Mutating a nanobody against a hemerythrin-like protein

Our target is a hemerythrin-like domain-containing protein from Fibrobacter sp.

Here is its sequence: MDDVAHYQLGIDEMDVQHQYLFKLFDSLERGTTVSNSTAMKNVLAEIERFLNFHLHAEEYLMRIYEFPGFAVHQSDHENAVTKFLQFLDDFDAGRLNPAALRIFLTGWLMEHSRQSDSLYAVYIKKKREEVFNSAVS

And here is the starting nanobody: DVQLVESGGGLVQPGGSLRLSCAASESISDFRFLAWYRQGPGEQRELVAVIYASGGTYYADSVKGRFTISRDNAKNMVYLLMSNLRPEDTAVYYCNRGRLGPWGQGTQVTVSS

Backbone model:
């Protein structure tokens, strides 16, 4: 399989959401140089909101198609959320390192997409093809 | 937004136990997680425990083995069972579904010798 599968799943709604998340993560260093600023709080709030939305939407998609690997995938989501909450504790304490958070989030999303999301993407695309072929016949 | 109301705090001796409750105004079955935080005198709020829709949990090192988080989706409740309480557990305890959302009034836990 080609390397594009590690960054592009071929599921349009998830690929668009991933692109937006990467842009949000990138903004942690751009235009926000003070770790305790209102601008930083606003970016963190948007990341918190959209990350939760995205993970919920992804899990819903996996449940609808009855993806067999759902439980393991959900556990990886939970671990990432826990680490993100720990970074938010650091923000409140005035100890947030925005570069470290950006590296964590970007690195996690890249690896998670390649290792975990790709598995459900292949499964769902196959299921969609099977349903289409059955309806045509 | 969903209202979360904390209760069950009180004064307790070291080594004692309390169970805190978090009542939600809406169904918690749709929440990916709920968490307990605490804020001691003069301190910042810190994460104590998390419970996920899956039933998975996380505990801060300072409370691991002594605190148990649980949820009852039918009652829209999340609980924090605190055992073997220590003076350093003295804090206002809050539940929340996000770190940066609005906070409730919390419930005071005081552990005094």
């Amino acid at each position: 399989m080609d390397d594009v599968a590690h960054y592009q799943l071929g599921i349009d709604e998830m690929d668009v959401q991933h692109q937006y998340l990467f842009k949000l993560f990138d903004s942690l260093e751009r235009g926000t140089t003070v770790s305790n600023s209102t601008a930083m709080k606003n970016v963190l709030a948007e990341i918190e909101r959209f990350l939760n939305f995205h993970l919920h939407a992804e899990e819903y998609l996996m449940r609808i198609y009855e993806f067999p690997g759902f439980a393991v995938h959900q556990s990886d989501h939970e671990n990432a959320v826990t680490k993100f909450l720990q970074f938010l504790d650091d923000f409140d304490a005035g100890r947030l390192n925005p570069a470290a958070l950006r590296i964590f989030l970007t690195g996690w999303l890249m690896e998670h997409s390649r290792q975990s999301d790709s598995l459900y993407a292949v499964y769902i695309k196959k299921k969609r093809e099977e349903v289409f072929n059955s309806a045509v016949s | 937004d969903v209202q979360l109301v904390e209760s069950g705090g009180g004064l307790v001796q070291p080594g004692g136990s309390l169970r805190l409750s978090c009542a939600a105004s809406e169904s918690i079955s749709d929440f990916r997680f709920l968490a307990w935080y605490r804020q001691g005198p003069g301190e910042q709020r810190e994460l104590v425990a998390v419970i996920y829709a899956s039933g998975g949990t996380y505990y801060a090192d300072s409370v691991k083995g002594r605190f148990t988080i649980s949820r009852d989706n039918a009652k829209n409740m999340v609980y924090l069972l605190m055992s073997n309480l220590r003076p350093e557990d003295t804090a206002v305890y809050y539940c929340n579904r996000g770190r940066l959302g609005p906070w409730g009034q919390g419930t005071q836990v005081t552990v005094s010798s």

Every structure and outcome described here is a computed prediction, and none comes from an experiment.

We begin by mutating the nanobody's tyrosine 52 to alanine, numbering sequentially along the chain. Predicted affinity decreases sharply. In the parent, meaning the best design so far, Tyr52 sits in the CDR2 loop and lies against the target's Glu78 and Val81. It also hydrogen bonds to the target's Thr82 and to the backbone at Glu78 and Thr82. Alanine leaves only a methyl group, probably too little to cover this stretch of helix, and the mutant has no reliable modelled position on the target. We keep the parent.

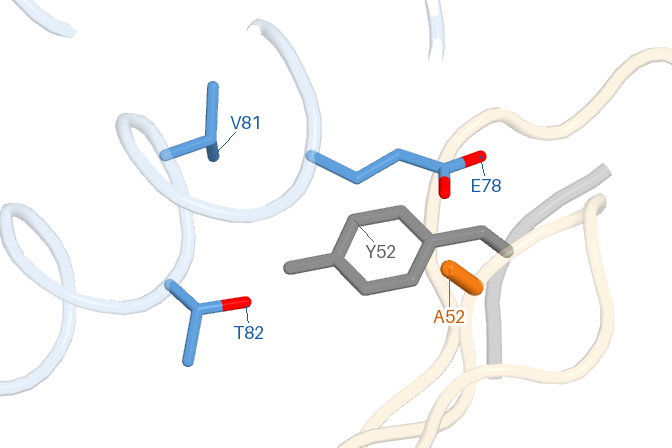
Tyrosine 52 to alanine, with the old side chain in gray, the new one in orange, and the target's Glu78, Val81 and Thr82 in blue. Throughout, dashed lines are the polar contacts of just the one model drawn; the description keeps to bonds found in a majority of the models.

The next step pairs aspartate 30 to tyrosine with tyrosine 58 to asparagine. This design is predicted to bind far worse. Asp30, in CDR1, has no lasting contact with the target, while Tyr58, in CDR2, rests on the target's Thr82 and hydrogen bonds to its Gln86. Losing that ring is the likelier cause, but the mutations come together and the new complex is too uncertain to inspect. Neither is kept.

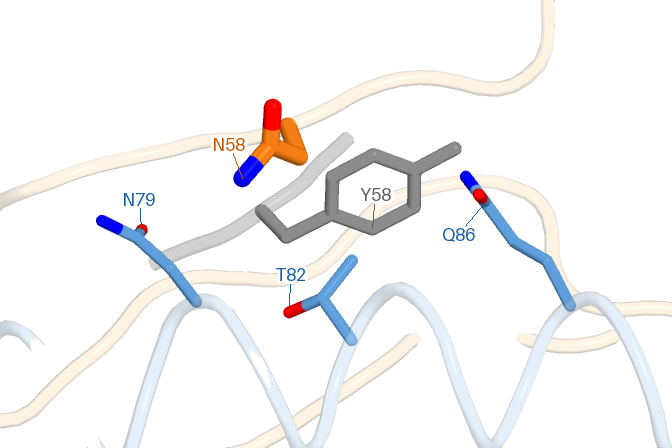
Tyrosine 58 to asparagine, beside the target's Asn79, Thr82 and Gln86.

Now take phenylalanine 33 to aspartate together with tyrosine 52 to tryptophan. The predicted effect is strongly negative, and no dependable binding arrangement emerges. Phe33, in CDR1, covers the target's Val81 and Leu85, a greasy patch where burying a carboxylate should be costly. Tryptophan, meanwhile, may be too bulky for the space Tyr52 occupies. Either could account for the loss, and the parent stays.

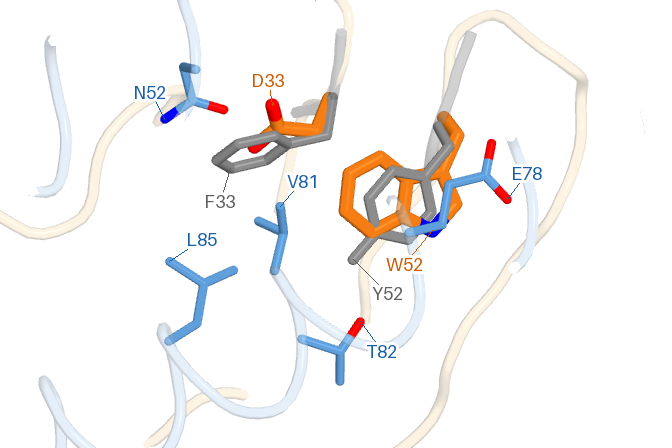
Phenylalanine 33 to aspartate and tyrosine 52 to tryptophan, with the target's Glu78, Val81, Thr82 and Leu85.

What about arginine 32 to histidine? It is predicted to be very damaging. Arg32 reaches from CDR1 along the target's Asn52, Leu55 and His56, and forms a salt bridge with its Glu59. Histidine is shorter and mostly uncharged, so it may reproduce neither the packing nor the polar contact. With no trustworthy structure for the mutant, that remains an inference, and we discard the mutation.

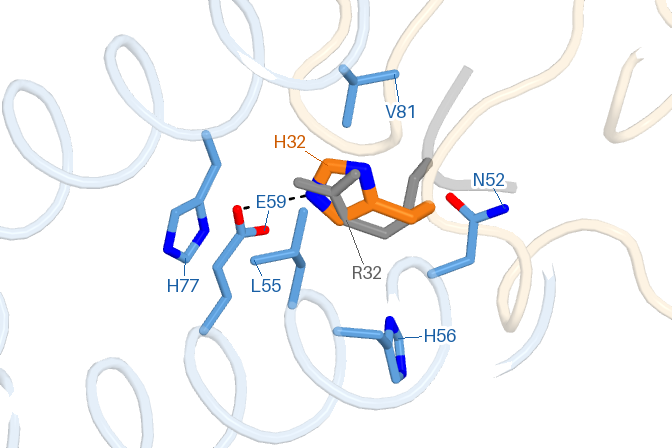
Arginine 32 to histidine, near the target's Asn52, Leu55, His56 and Glu59.

Back in CDR2, we combine serine 54 to asparagine with tyrosine 58 to phenylalanine. Predicted binding is much weaker. In the parent, Ser54 hydrogen bonds to the target's Glu78, and Tyr58 to its Gln86. Phenylalanine lacks the hydroxyl, and asparagine places its polar atoms differently from serine, so either bond could be what is missed. The mutant cannot be placed with confidence, and we leave the pair behind.

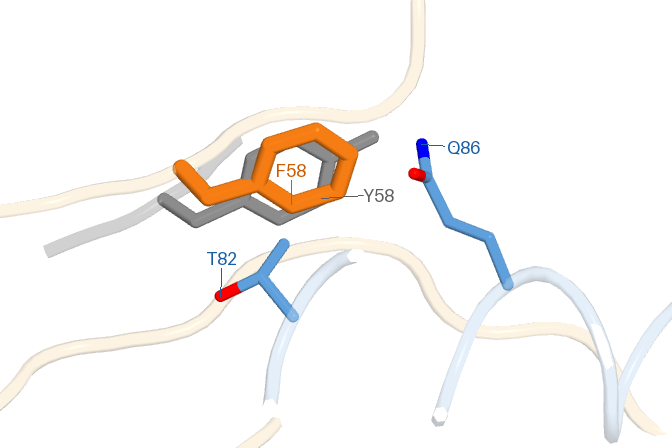
Tyrosine 58 to phenylalanine, next to the target's Thr82 and Gln86.

In CDR3, we try arginine 99 to isoleucine, and predicted affinity decreases steeply. Arg99 forms salt bridges with the target's Asp89 and Asp92, leans on its Leu88 and Asp92, and makes a backbone hydrogen bond to its Glu48. A short, branched hydrocarbon has no charge to offer that acidic patch, which may be why no convincing complex appears. Arginine stays.

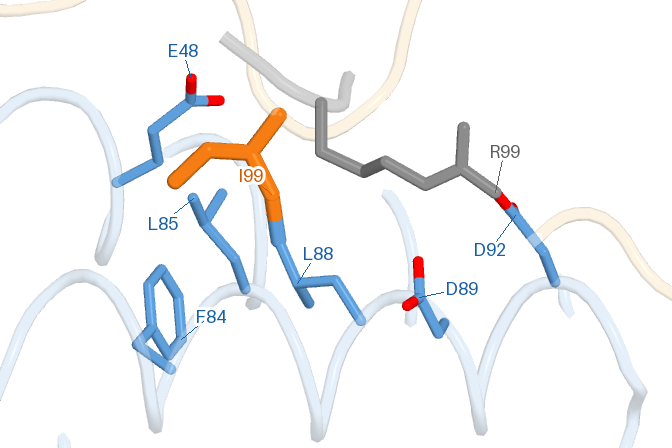
Arginine 99 to isoleucine, among the target's Glu48, Leu88, Asp89 and Asp92.

Next come aspartate 30 to leucine and arginine 32 to lysine. Together they are predicted to be severely damaging, and the binding geometry is left unresolved. Lysine preserves the charge that pairs with the target's Glu59, but lacks the flat guanidinium group that may help arginine lie along the helix. Asp30 has no steady partner on the target, though we cannot rule out an effect of leucine on the loop. The parent is unchanged.

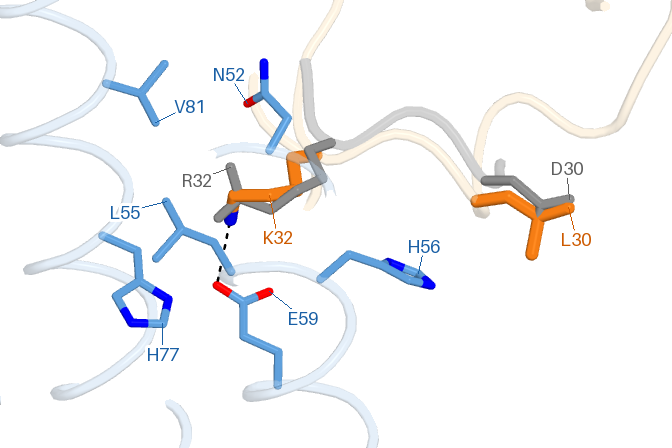
Aspartate 30 to leucine and arginine 32 to lysine, with the target's Asn52, Leu55, His56 and Glu59.

We turn to tyrosine 52 to leucine. The nanobody is predicted to bind much worse, so tyrosine remains. Leucine is hydrophobic and fairly large, yet it yields no credible complex. Apparently a greasy side chain alone is insufficient against the target's Glu78, Val81 and Thr82. What is missing could be the ring, the hydrogen bonds, or both.

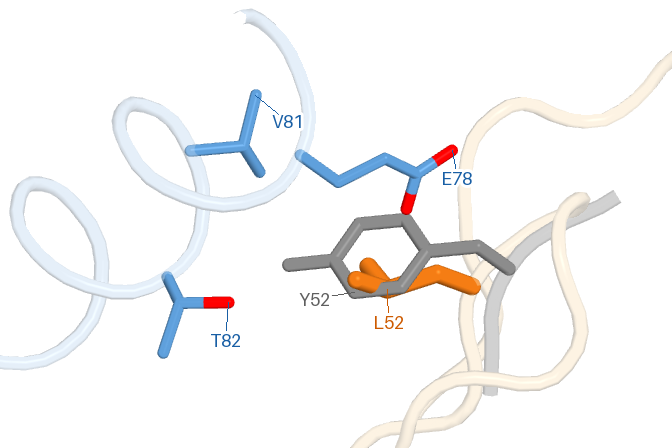
Tyrosine 52 to leucine, facing the target's Glu78, Val81 and Thr82.

Then consider tyrosine 52 to phenylalanine. This is predicted to be tolerated, with binding about level. The hydrogen bonds disappear, but the ring still lies on the target's Glu78 and Val81. Elsewhere, the nanobody's Tyr58 gains packing against the target's Gln86, and its Leu100 loses touch with the target's Leu88. Set beside alanine and leucine, this suggests that a ring of this size matters more than the hydroxyl. With no gain, we keep tyrosine.

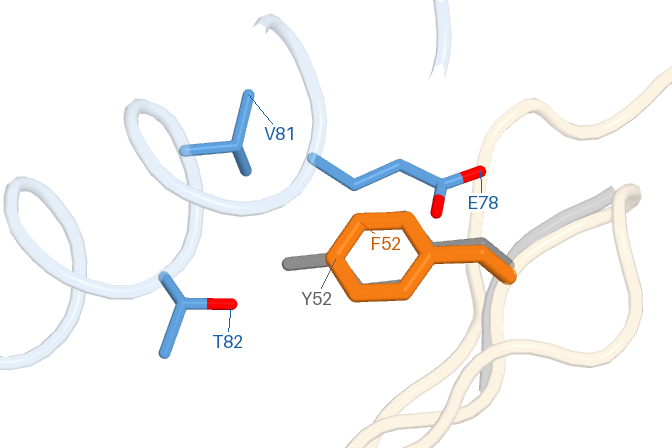
Tyrosine 52 to phenylalanine, alongside the target's Glu78, Val81 and Thr82.

Our next mutation is arginine 99 to phenylalanine, and its predicted effect is heavily negative. Phe99 retains the backbone hydrogen bond to the target's Glu48 and the contact with its Leu88. It gives up the salt bridges to the target's Asp89 and Asp92, along with the packing against Asp92. Since isoleucine also fares badly, the positive charge probably matters here. Again we keep arginine.

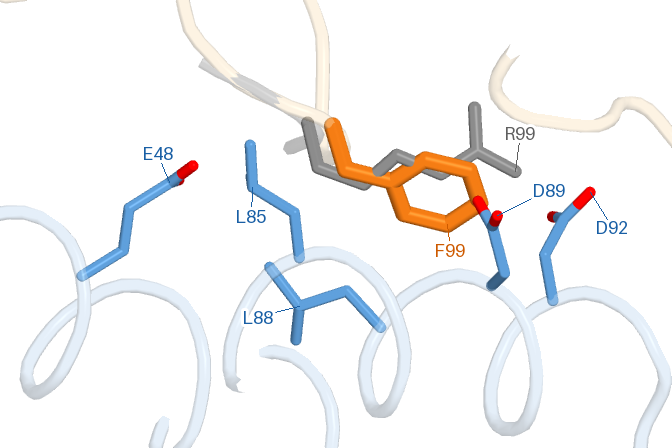
Arginine 99 to phenylalanine, with the target's Glu48, Leu85, Leu88, Asp89 and Asp92.

Now we change two CDR1 neighbors, arginine 32 to tyrosine and phenylalanine 33 to tyrosine. Predicted affinity increases. Tyr32 still lies against the target's Leu55 and His56, loses its Asn52, and replaces the salt bridge to its Glu59 with packing and a hydrogen bond. Tyr33 stays on the target's Val81 and Leu85 and adds a hydrogen bond to its Glu48. Each ring offers a broad surface with a polar tip, which plausibly suits hydrophobic patches edged by glutamates, though we cannot divide the credit. This design becomes the parent.

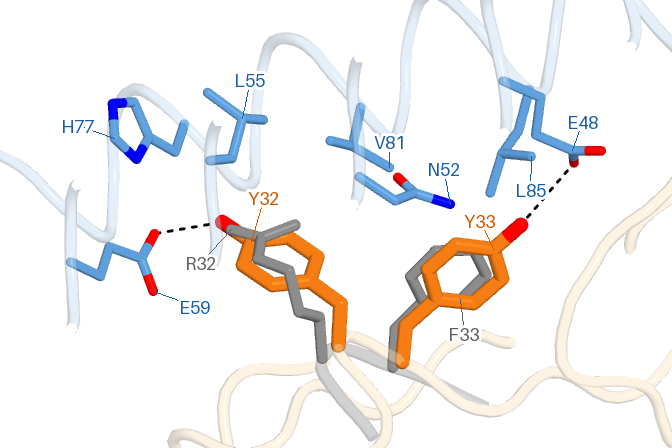
Arginine 32 to tyrosine and phenylalanine 33 to tyrosine, with the target's Glu48, Leu55, Glu59, Val81 and Leu85.

On that parent, we mutate leucine 100 to phenylalanine. Predicted binding is much stronger. Leu100, in CDR3, touches the target's Leu44, Ala45 and Leu88, with a backbone hydrogen bond to its Glu48. Phe100 keeps all of this and also presses against the target's Lys41, Glu48 and Phe91, so the larger ring seems to fill a hollow between helices more completely. Elsewhere, the nanobody's Val50 meets the target's Leu85, while Tyr33 loses its hydrogen bond to the target's Glu48. We carry Phe100 forward with both new tyrosines.

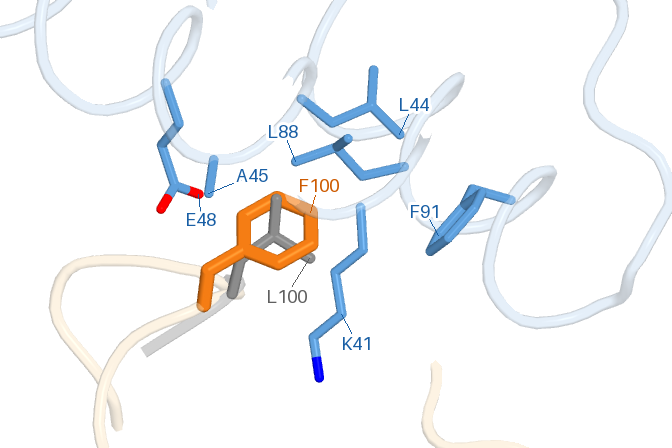
Leucine 100 to phenylalanine, among the target's Lys41, Leu44, Ala45, Glu48, Leu88 and Phe91.

The following step joins glycine 98 to alanine with phenylalanine 100 to leucine. The design is predicted to bind worse. Ala98, like glycine, only grazes the target's Glu48, while Leu100 surrenders the packing against the target's Lys41, Glu48 and Phe91. The nanobody's Val50 and Arg99 also lose packing, against the target's Leu85 and Asp89 respectively. Tyr33 regains its bond to the target's Glu48 and meets its Asn52, apparently without making up the difference. Losing the ring is the likely cause, although alanine is not tested alone. The parent stands.

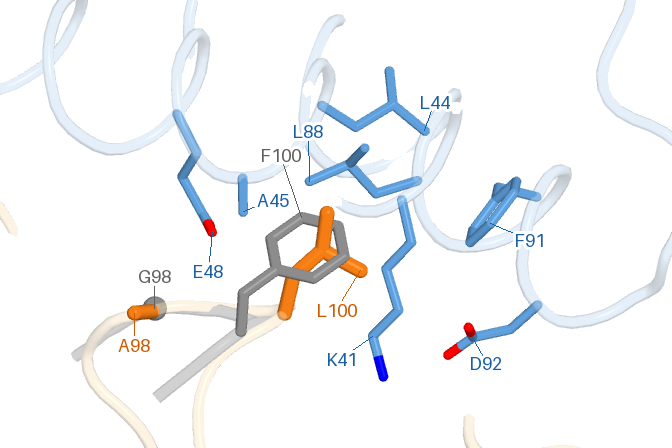
Glycine 98 to alanine and phenylalanine 100 to leucine, with the target's Lys41, Leu44, Ala45, Glu48, Leu88 and Phe91.

In CDR1, we try serine 29 to threonine. Predicted affinity is essentially unchanged. Neither side chain makes persistent contact with the target, so the added methyl group presumably has nothing to act on. We retain serine.

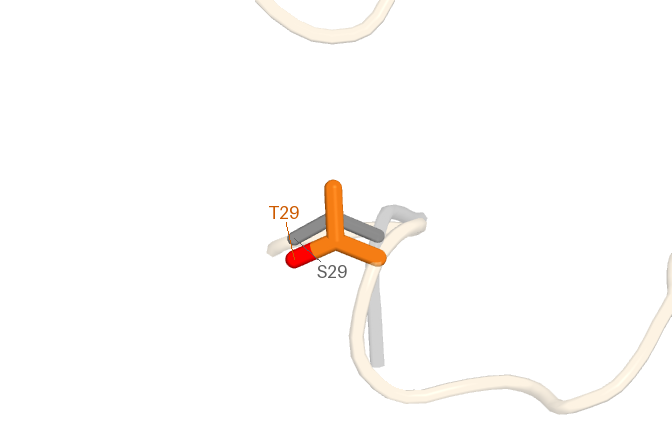
Serine 29 to threonine, with no target residue near enough to draw.

Now take tyrosine 32 to isoleucine with glycine 98 to aspartate. The predicted effect is about neutral. Ile32 lets go of the target's Glu59 but lies against its Asn52, Leu55 and His56, and the nanobody's Asp30 gains packing and a backbone hydrogen bond with that histidine. Asp98 puts a negative charge near the target's Glu48, which should be unfavorable. Gains and losses may cancel, but in this setting, at least, position 32 can do without a polar tip. Neither mutation is adopted.

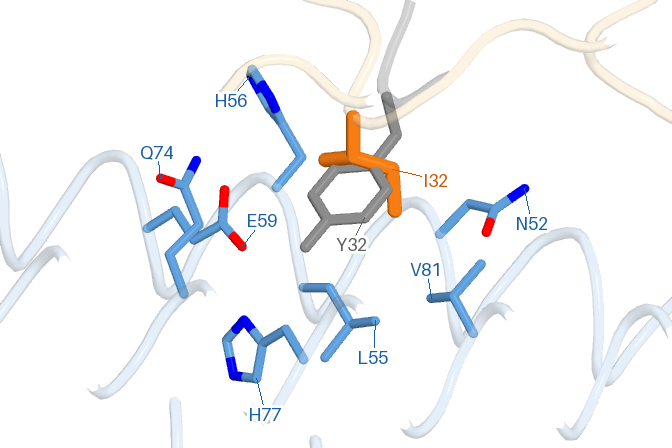
Tyrosine 32 to isoleucine, near the target's Asn52, Leu55, His56 and Glu59.

In CDR3, we mutate glycine 101 to alanine. It is predicted to be tolerated, without a clear benefit. Glycine has no steady contact, and alanine merely brushes the target's Glu48, while the nanobody's Arg99 picks up packing against the target's Asp92. These shifts seem too small to matter, and glycine stays.

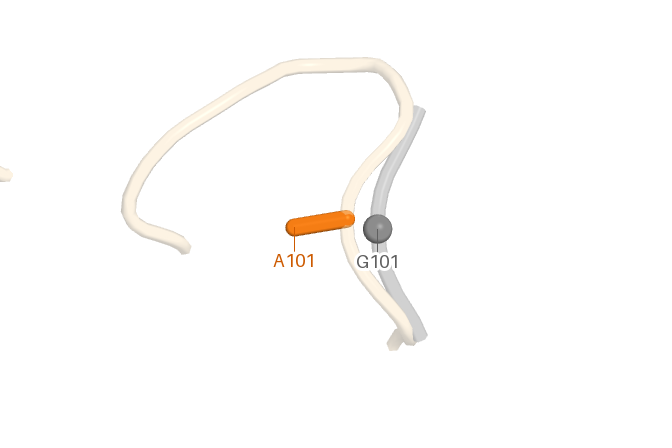
Glycine 101 to alanine, shown without target residues because none lies close enough.

The best design overall therefore carries arginine 32 to tyrosine, phenylalanine 33 to tyrosine and leucine 100 to phenylalanine. It is predicted to bind far better than the starting nanobody, and its interface is modelled with confidence.

Here is its sequence: DVQLVESGGGLVQPGGSLRLSCAASESISDFYYLAWYRQGPGEQRELVAVIYASGGTYYADSVKGRFTISRDNAKNMVYLLMSNLRPEDTAVYYCNRGRFGPWGQGTQVTVSS

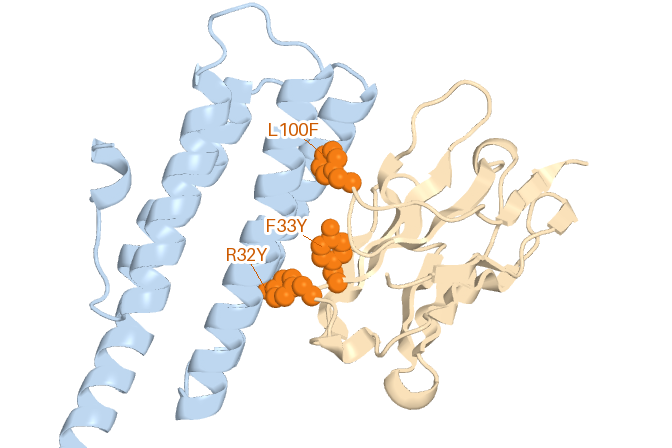
The whole final complex, with the target in pale blue, the nanobody in pale orange, and the side chains that differ from the start as orange spheres.

So what does this target want from a binder? In CDR3, the predictions favor phenylalanine at position 100, reaching into the hollow around the target's Leu44, Leu88 and Phe91, and arginine at 99, facing its Asp89 and Asp92. In CDR2, they favor tyrosine or phenylalanine at 52, against the target's Glu78 and Val81. They also support keeping the nanobody's Ser54 and Tyr58 as hydrogen bond partners, though these are only ever changed in combinations.

In CDR1, the favored pair is tyrosine at both 32 and 33, over the target's Leu55 and His56 and its Val81 and Leu85. Position 32 seems to need a side chain that fits well more than it needs a charge, since isoleucine is tolerated in one combination while histidine, and lysine in another combination, fare poorly.

The predictions argue against alanine or leucine at 52, hydrophobic replacements at 99, a return to leucine at 100 and, less certainly, an acid at 33. The small changes tried at the margins, at 29 and 101, are predicted to make little difference.